A lysine on a long helix of archaeal Rpo11, a subunit of DNA-directed RNA polymerase, stood out at the edge of a largely hydrophobic site. Rpo11 was the target, and an 89-residue minibinder lay against it with two helices. All structures and outcomes here were computed, and none was measured in an experiment.

Target sequence: MELTIVNKTENEISIKVVGETHTLLNTLKTALLNNKHVEIASYDIKHTTISDPILFVRTDGADPIAIIKKAANEVIKECDEFIEIFTKKAKD

Starting binder: MDDIEELLRRLARRMKRFFKLLEETDDPDLVLEALGILAKMIEALIEVASKYFKKGKGISKEEIEKETEEALKKFEKMVDDFLEKIRKR

The two are predicted to dock like this:
């Protein structure tokens, strides 16, 4: 998966996503939407074979890169929770 | 299973260390490259879990553990290479 900035302002960023990472992008979008500083987070994967998906983030003034870093950290925490659930279920 | 659990926890700890080191850069392109590495780690985590649930169909616990260790070593190299790029700046 490769990520390329196609547009960036003080409070907006558009990222072109090349390659398949639907699991990460769906999880990242959810984490972005849970952040109170995020006004818009959108990701369209309906036609990935026709065009590369665009992840768009608009904030209330917070730095979009800092917000993406925080969202990535939340994804890492969800991976920890997945591991806990997985290991408990496997012990049963 | 305890061996697989430990391997998965090592993977998670390295993802956290990687993210903590990412705090040292504000370069948007480097942040996005790091996110791509994280994506590969998450895909590996999901693949290990999937294979573990299918282990009774011709894949052993030992094979899953070996593949997980190989994935972890590959991830560690990717992270080391990325960190070297940051430190050269």
């Amino acid at each position: 998966m490769e990520l390329t900035i196609v547009n960036k302002t003080e409070n907006e960023i558009s990222i072109k996503v090349v390659g398949e990472t639907h699991t990460l992008l769906n999880t990242l979008k959810t984490a972005l939407l849970n952040n109170k500083h995020v006004e818009i987070a959108s990701y369209d994967i309906k036609h990935t074979t026709i065009s590369d998906p665009i992840l768009f983030v608009r904030t209330d003034g917070a730095d979009p890169i800092a917000i993406i870093k925080k969202a990535a950290n939340e994804v890492i925490k969800e991976c920890d929770e997945f591991i806990e659930i997985f290991t408990k279920k496997a012990k049963d | 299973m305890d061996d697989i659990e430990e391997l998965l926890r090592r993977l998670a700890r390295r993802m956290k260390r990687f993210f903590k080191l990412l705090e040292e850069t504000d370069d948007p392109d480097l942040v996005l490259e790091a996110l791509g590495i994280l994506a590969k780690m998450i895909e590996a985590l999901i693949e290990v879990a999937s294979k573990y649930f299918k282990k009774g169909k011709g894949i052993s616990k030992e094979e899953i553990e070996k593949e997980t260790e190989e994935a972890l070593k590959k991830f560690e190299k990717m992270v080391d290479d990325f960190l070297e790029k940051i430190r050269k700046r």

That lysine, target Lys69, met the end of the binder's first helix and the loop after it. The second binder helix ran from the target's strands, around Leu3 and Ile5, to target Phe82 and Phe86.

The first variant combined Asp26→Glu and Glu43→Ala in the binder, and predicted binding was weaker. In the loop, Asp26 had formed a salt bridge with target Lys69, while Glu43 in the second helix had rested against target Thr21. Neither replacement held a steady contact. Glutamate kept the charge of aspartate, but charge alone did not preserve the bridge. The starting design remained the running best.

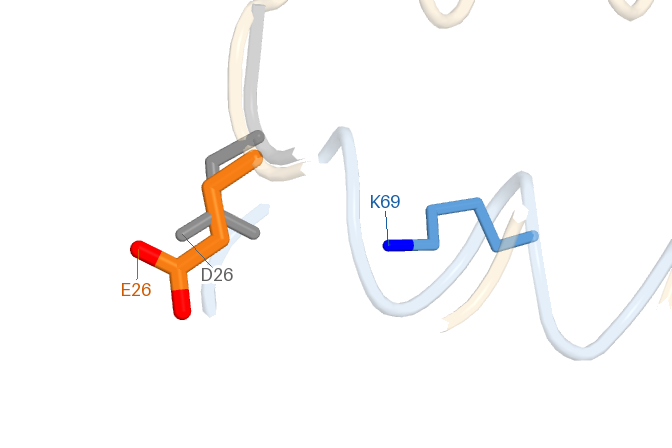
Binder Asp26→Glu beside target Lys69, with the old side chain in gray, the new one in orange and the target in blue. In every panel, a dashed line is a polar contact in that particular model; the description keeps to bonds found in a majority of the models.

With Thr25→Val and Leu45→Arg, the modelled interface improved. Leu45, in the second helix, had touched target Cys79, Phe82 and Ile83. Arginine kept the Ile83 contact and added a salt bridge to target Asp80, plausibly because its hydrocarbon stem and charged tip suited the border between nonpolar and acidic surface. Loop residue 25 kept its backbone hydrogen bond to target Lys69, although the bridge from binder Asp26 disappeared. Both mutations were carried forward.

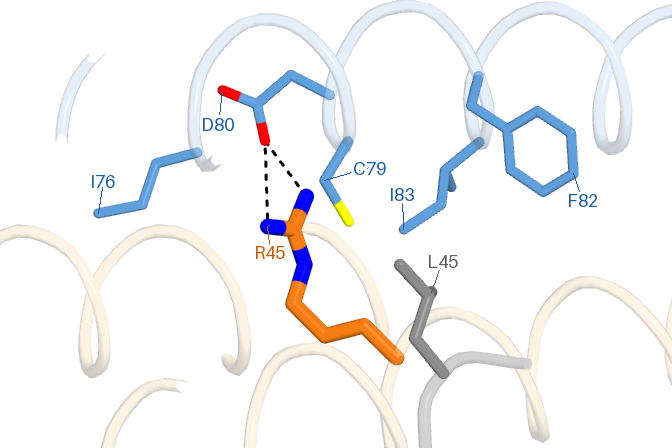
Binder Leu45→Arg among target Cys79, Asp80, Phe82 and Ile83.

A variant carrying Phe19→Ile and Val25→Ala scored below the new running best. From the first helix, Phe19 had covered target Lys69, Asn73 and Ile76, whereas isoleucine reached only the last two. Ala25 retained the hydrogen bond to target Lys69, as a backbone interaction can. Losing the broad ring was therefore the likelier cost, though the two changes were not separated.

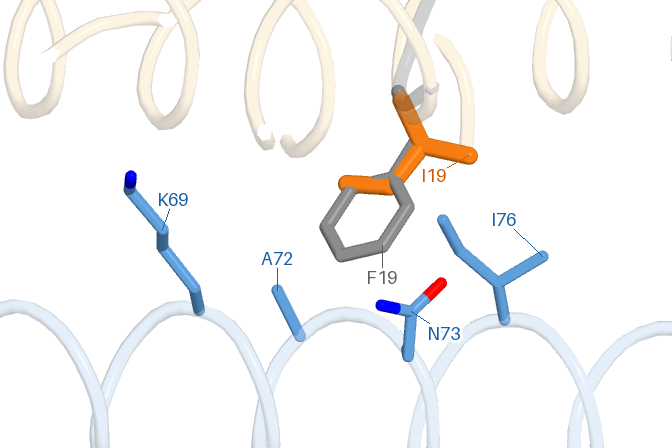
Binder Phe19→Ile against target Lys69, Ala72, Asn73 and Ile76.

Ala39→Leu and Lys40→Ile, neighbors in the second helix, made predicted binding stronger. Ala39 had contacted only target Met1, and leucine reached target Leu24 as well. Lys40 had hardly met target Met1, but isoleucine settled against it. The added hydrocarbon probably covered this nonpolar patch more completely, and the pair became part of the running best.

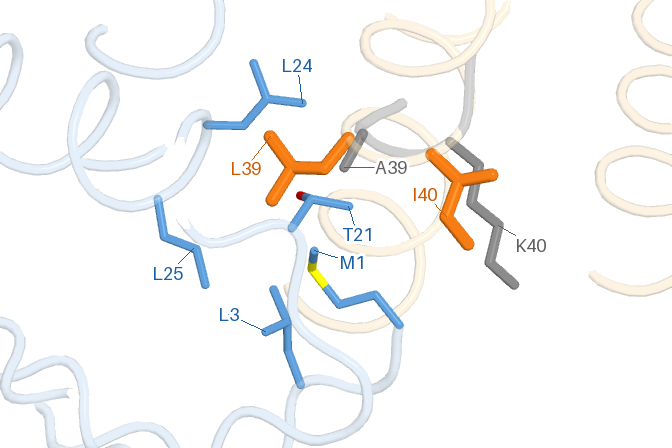
Binder Ala39→Leu and Lys40→Ile near target Met1, Leu3 and Leu24.

Next came Phe19→Gln with Gly36→Leu, which underperformed in silico. Glutamine hydrogen-bonded to target Asn73 and still touched target Ile76, but gave up the ring's contact with target Ala72. In the second helix, Leu36 packed against target Met1 and Leu3, which glycine had only grazed. Binder Glu23 also lost its backbone bond to target Lys69. A new hydrogen bond need not be a net gain, since polar groups must shed water to form it.

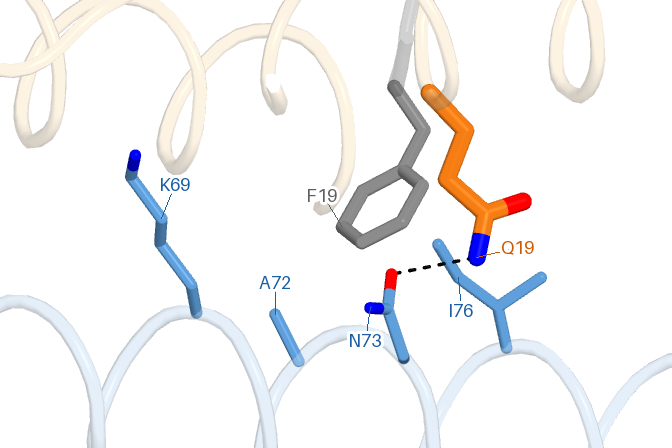
Binder Phe19→Gln facing target Ala72, Asn73 and Ile76.

Asp29→Thr and Phe53→Tyr, at opposite ends of the second helix, left predicted binding essentially unchanged. Residue 29 merely brushed target Ile5 in either form, and both rings at 53 lay against target Lys89. With no new contact from either mutation, the running best stayed as it was.

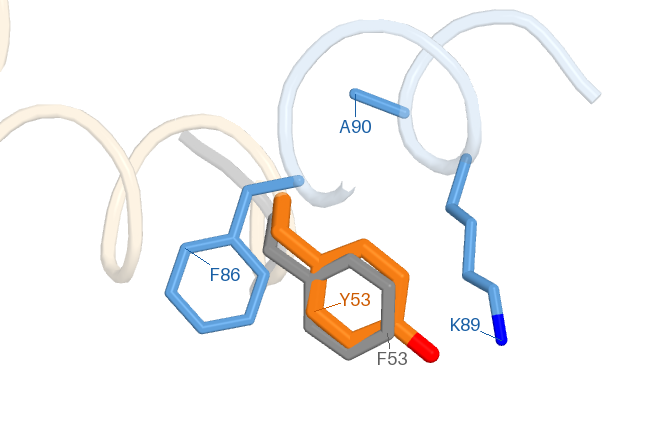
Binder Phe53→Tyr with target Phe86, Lys89 and Ala90.

When Pro28→Asp was paired with Arg45→Trp, the modelled interface deteriorated sharply. Pro28, at the start of the second helix, had rested on target Lys8 and Ile65; aspartate kept the latter contact and formed a salt bridge with the lysine. Trp45 covered target Cys79, Phe82 and Ile83 but could not pair with target Asp80, and the bridge from binder Glu5 to target Lys91 also vanished. The lost charge pairs may have mattered, as may the loss of proline's rigidity.

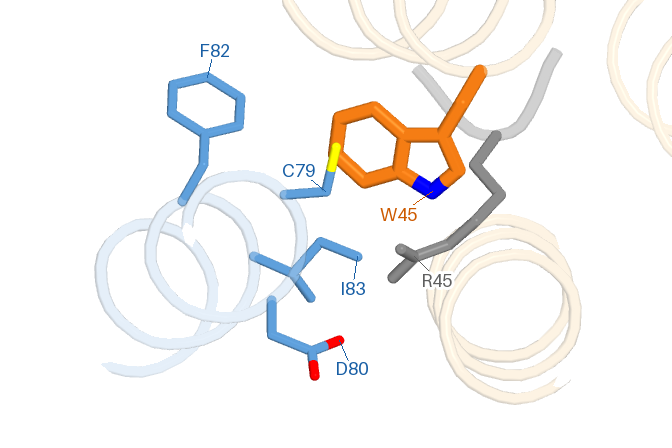
Binder Arg45→Trp beside target Cys79, Asp80, Phe82 and Ile83.

Glu23→Arg with Ala49→Leu scored far below the running best. At the end of the first helix, residue 23 lost its backbone hydrogen bond to target Lys69, and binder Leu22 lost contact with that lysine too. In the second helix, Ala49 had touched target Ile83, and leucine added target Phe82 and Phe86, while binder Phe53 came away from target Lys89. One reading was that the larger side chain disturbed a close fit, although the changes around the loop could equally have been responsible.

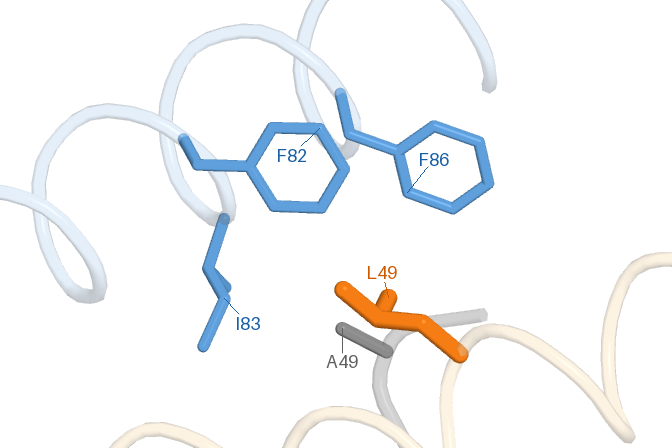
Binder Ala49→Leu opposite target Phe82, Ile83 and Phe86.

After Glu23→Lys and Arg45→Gln, predicted binding was much weaker. Lys23 preserved the backbone bond to target Lys69. Gln45, shorter than arginine and neutral, touched target Cys79 in place of Asp80 and Ile83. Leucine, tryptophan and glutamine had now all lacked the Asp80 bridge and all appeared in poorer designs, which suggested that the bridge mattered, though each comparison included a second mutation.

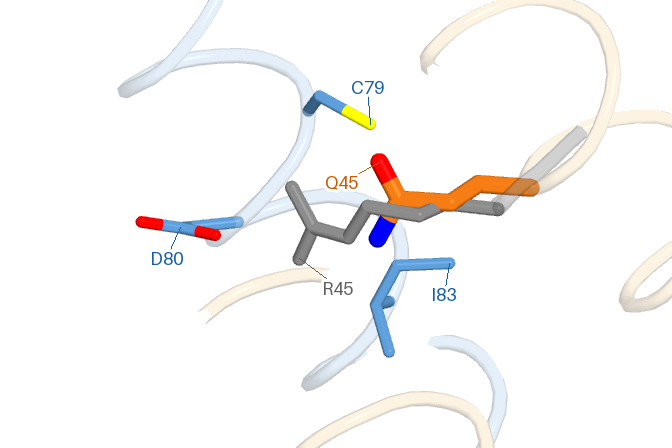
Binder Arg45→Gln near target Cys79, Asp80 and Ile83.

The combination of Phe19→Met and Asp29→Glu reduced predicted binding. Methionine held on to target Asn73 and Ile76 but not Ala72, while residue 29 remained at the fringe of target Ile5. Since so little changed at 29, the exchange of a flat, rigid ring for a flexible chain seemed the more probable cause.

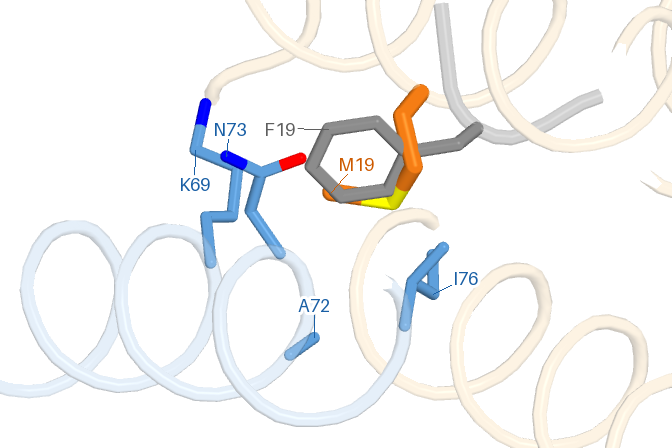
Binder Phe19→Met alongside target Lys69, Ala72, Asn73 and Ile76.

A variant with Glu23→Met and Leu32→Ile outperformed the running best in silico. Leu32, in the second helix, had contacted Leu3, Ile5 and Ile15 on the target's strands. Isoleucine kept these and added target Thr4, Ile13, Ile65 and Ile68. The two side chains are isomers, so any benefit here presumably came from shape, with branching nearer the backbone suiting the space between strands and helix. Met23 kept the backbone bond to target Lys69 and also packed against that residue, so either mutation could have contributed. Both were kept.

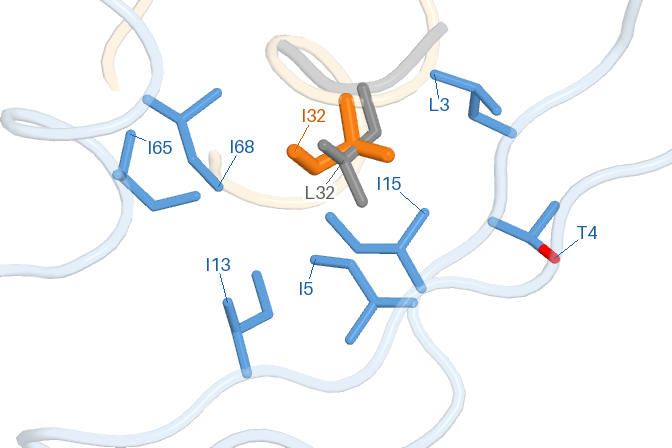
Binder Leu32→Ile surrounded by target Leu3, Thr4, Ile5, Ile13, Ile15, Ile65 and Ile68.

Lys16→Arg and Gly36→Ala scored about level with this design. In the first helix, arginine made the same salt bridge to target Asp80 that lysine had, so either positive group appeared to serve. Ala36 turned a glancing approach to target Leu3 into a packing contact without evident benefit. Neither mutation was adopted.

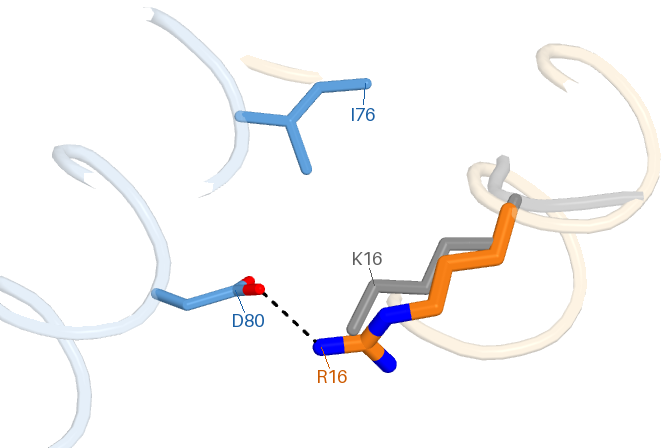
Binder Lys16→Arg with target Ile76 and Asp80.

Phe19→Met returned, now with Ile40→Glu, and the modelled interface deteriorated. This time methionine retained all the ring's partners, target Ala72, Asn73 and Ile76, and added Lys69, so a missing Ala72 contact could not explain every setback at 19. Glu40 replaced packing against target Met1 with a hydrogen bond to its backbone. Less nonpolar cover there, the absence of the ring, or both may have been costly.

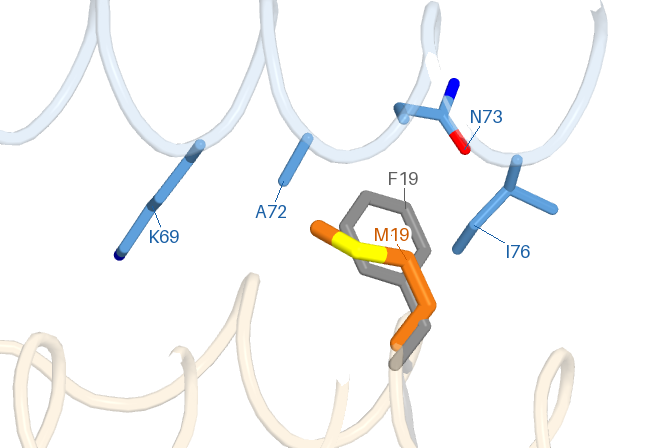
Binder Phe19→Met set against target Lys69, Ala72, Asn73 and Ile76.

Leu39→Trp together with Glu43→Asp gave weaker predicted binding. Tryptophan kept leucine's contacts with target Met1 and Leu24 and extended to Leu28, Ala72 and Val75, but binder Ile32 lost touch with target Ile68. Residue 43 only skirted target Thr21 and Leu24 before and after. The indole may have been too bulky for the groove, touching more residues while fitting less comfortably.

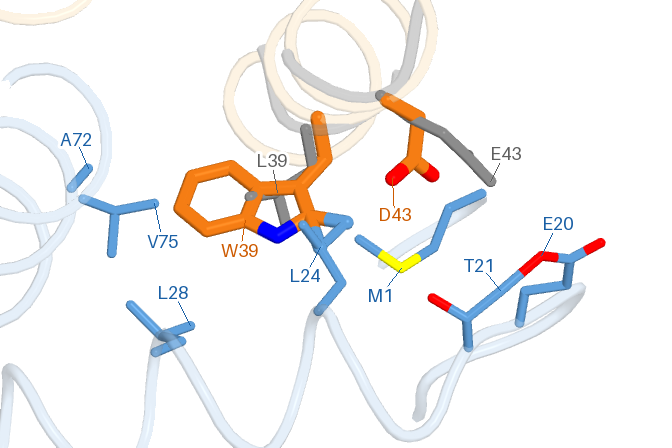
Binder Leu39→Trp and Glu43→Asp among target Met1, Thr21, Leu24, Leu28, Ala72 and Val75.

With Met15→Trp and Tyr52→Trp, predicted binding was greatly reduced. In the first helix, Trp15 contacted target Ile76 just as methionine had, but its binder neighbor Lys16 lost the bridge to target Asp80. Near the end of the second helix, Tyr52 had lain across target Thr87 and Ala90, and tryptophan kept only Ala90. Neither larger ring found a new partner, and their bulk possibly displaced useful interactions.

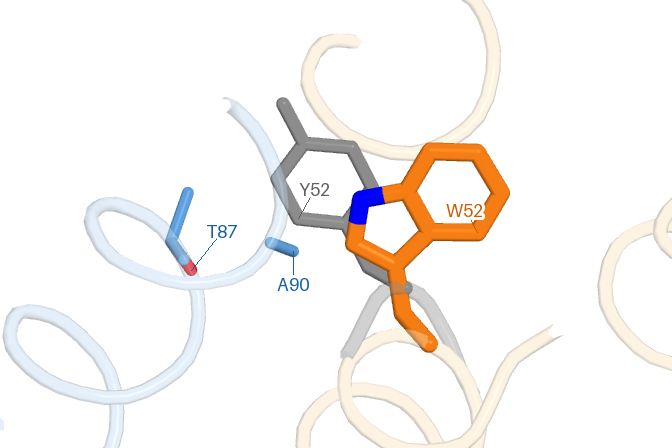
Binder Tyr52→Trp next to target Thr87 and Ala90.

Gly36→Ala and Phe53→Tyr were then tried together, and the modelled interface held about steady. Ala36 touched target Glu2 and Leu3, where glycine had made little contact, and tyrosine matched phenylalanine against target Phe86 and Lys89. Each mutation had now appeared in two neutral variants, suggesting that a methyl at 36 and a hydroxyl at 53 were tolerated. The running best was retained.

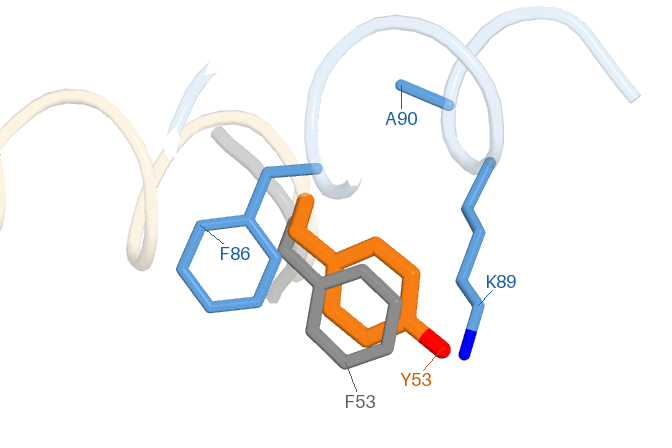
Binder Phe53→Tyr facing target Phe86, Lys89 and Ala90.

The second-helix pair Val31→Trp and Leu35→Trp underperformed by a wide margin in silico. Residue 31 stayed on target Lys69 but exchanged Ile65 for Ile68. Residue 35, previously against target Leu3 alone, also reached Leu28, Ile68 and Ala72. Meanwhile target Lys69 lost its packing with binder Leu22 and its backbone bond to binder Met23. Two indoles one helical turn apart probably crowded this end of the interface.

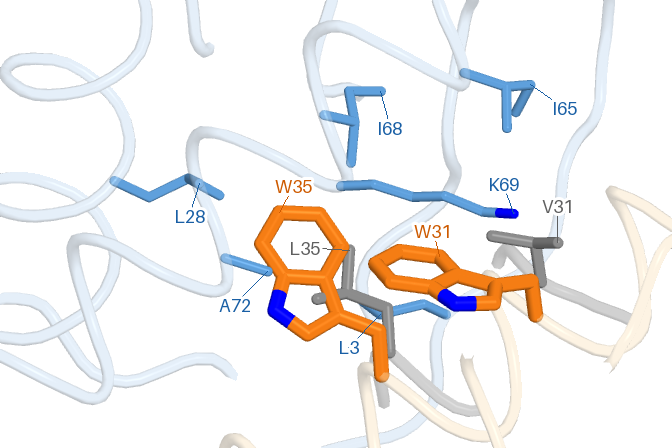
Binder Val31→Trp and Leu35→Trp with target Leu3, Leu28, Ile65, Ile68, Lys69 and Ala72.

Met15→Leu with Phe53→Trp scored below the running best. Residue 15 still lay against target Ile76, and residue 53 against target Phe86 and Lys89. The contacts did not explain the decline.

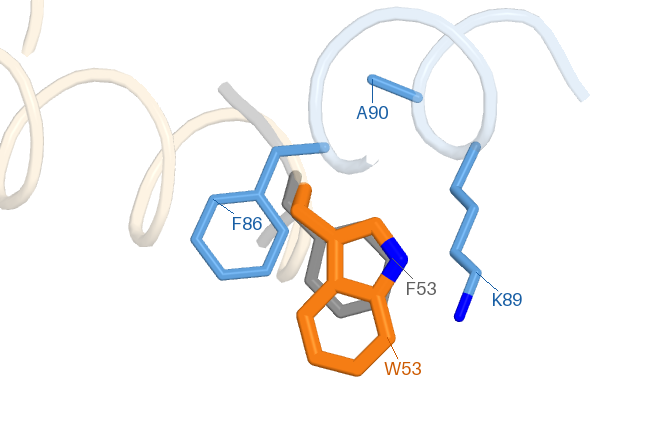
Binder Phe53→Trp beside target Phe86, Lys89 and Ala90.

The best design overall was the one completed by Glu23→Met and Leu32→Ile, which also carried Thr25→Val, Ala39→Leu, Lys40→Ile and Leu45→Arg. It scored far above the starting binder, and its interface was predicted with confidence.

Final binder: MDDIEELLRRLARRMKRFFKLLMEVDDPDLVIEALGILLIMIEARIEVASKYFKKGKGISKEEIEKETEEALKKFEKMVDDFLEKIRKR

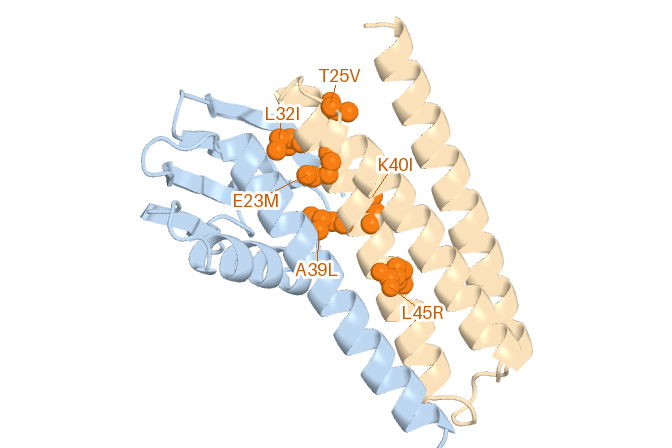
The final complex, with the target in pale blue, the binder in pale orange and the side chains that differ from the start as orange spheres.

Because the mutations came in pairs, the preferences of single positions remained inferences. Along the binder's second helix, the predictions favored medium-sized aliphatic side chains: Ile32 between the target's strands and helix, Leu39 against target Met1 and Leu24, and Ile40 over target Met1, supported by binder Val31, Leu35, Ile42 and Ile46. On the first helix they favored the ring of Phe19 across target Ala72, Asn73 and Ile76. Target Asp80 was best served by positive charges at binder positions 16 and 45, with lysine or arginine at the former and arginine at the latter. Target Lys69 was held by backbone hydrogen bonds from binder residues 23 and 25 and by nonpolar packing from binder Leu22 and Met23. At the far end, the favored arrangement was a small binder Ala49 followed by Tyr52 and either phenylalanine or tyrosine at 53, covering the target from Ile83 to Ala90.

The predictions argued against giving up binder Phe19 or Arg45, and against adding bulk simply to touch more of the target. Every variant that introduced tryptophan fared worse in the models, even when the new ring reached additional residues.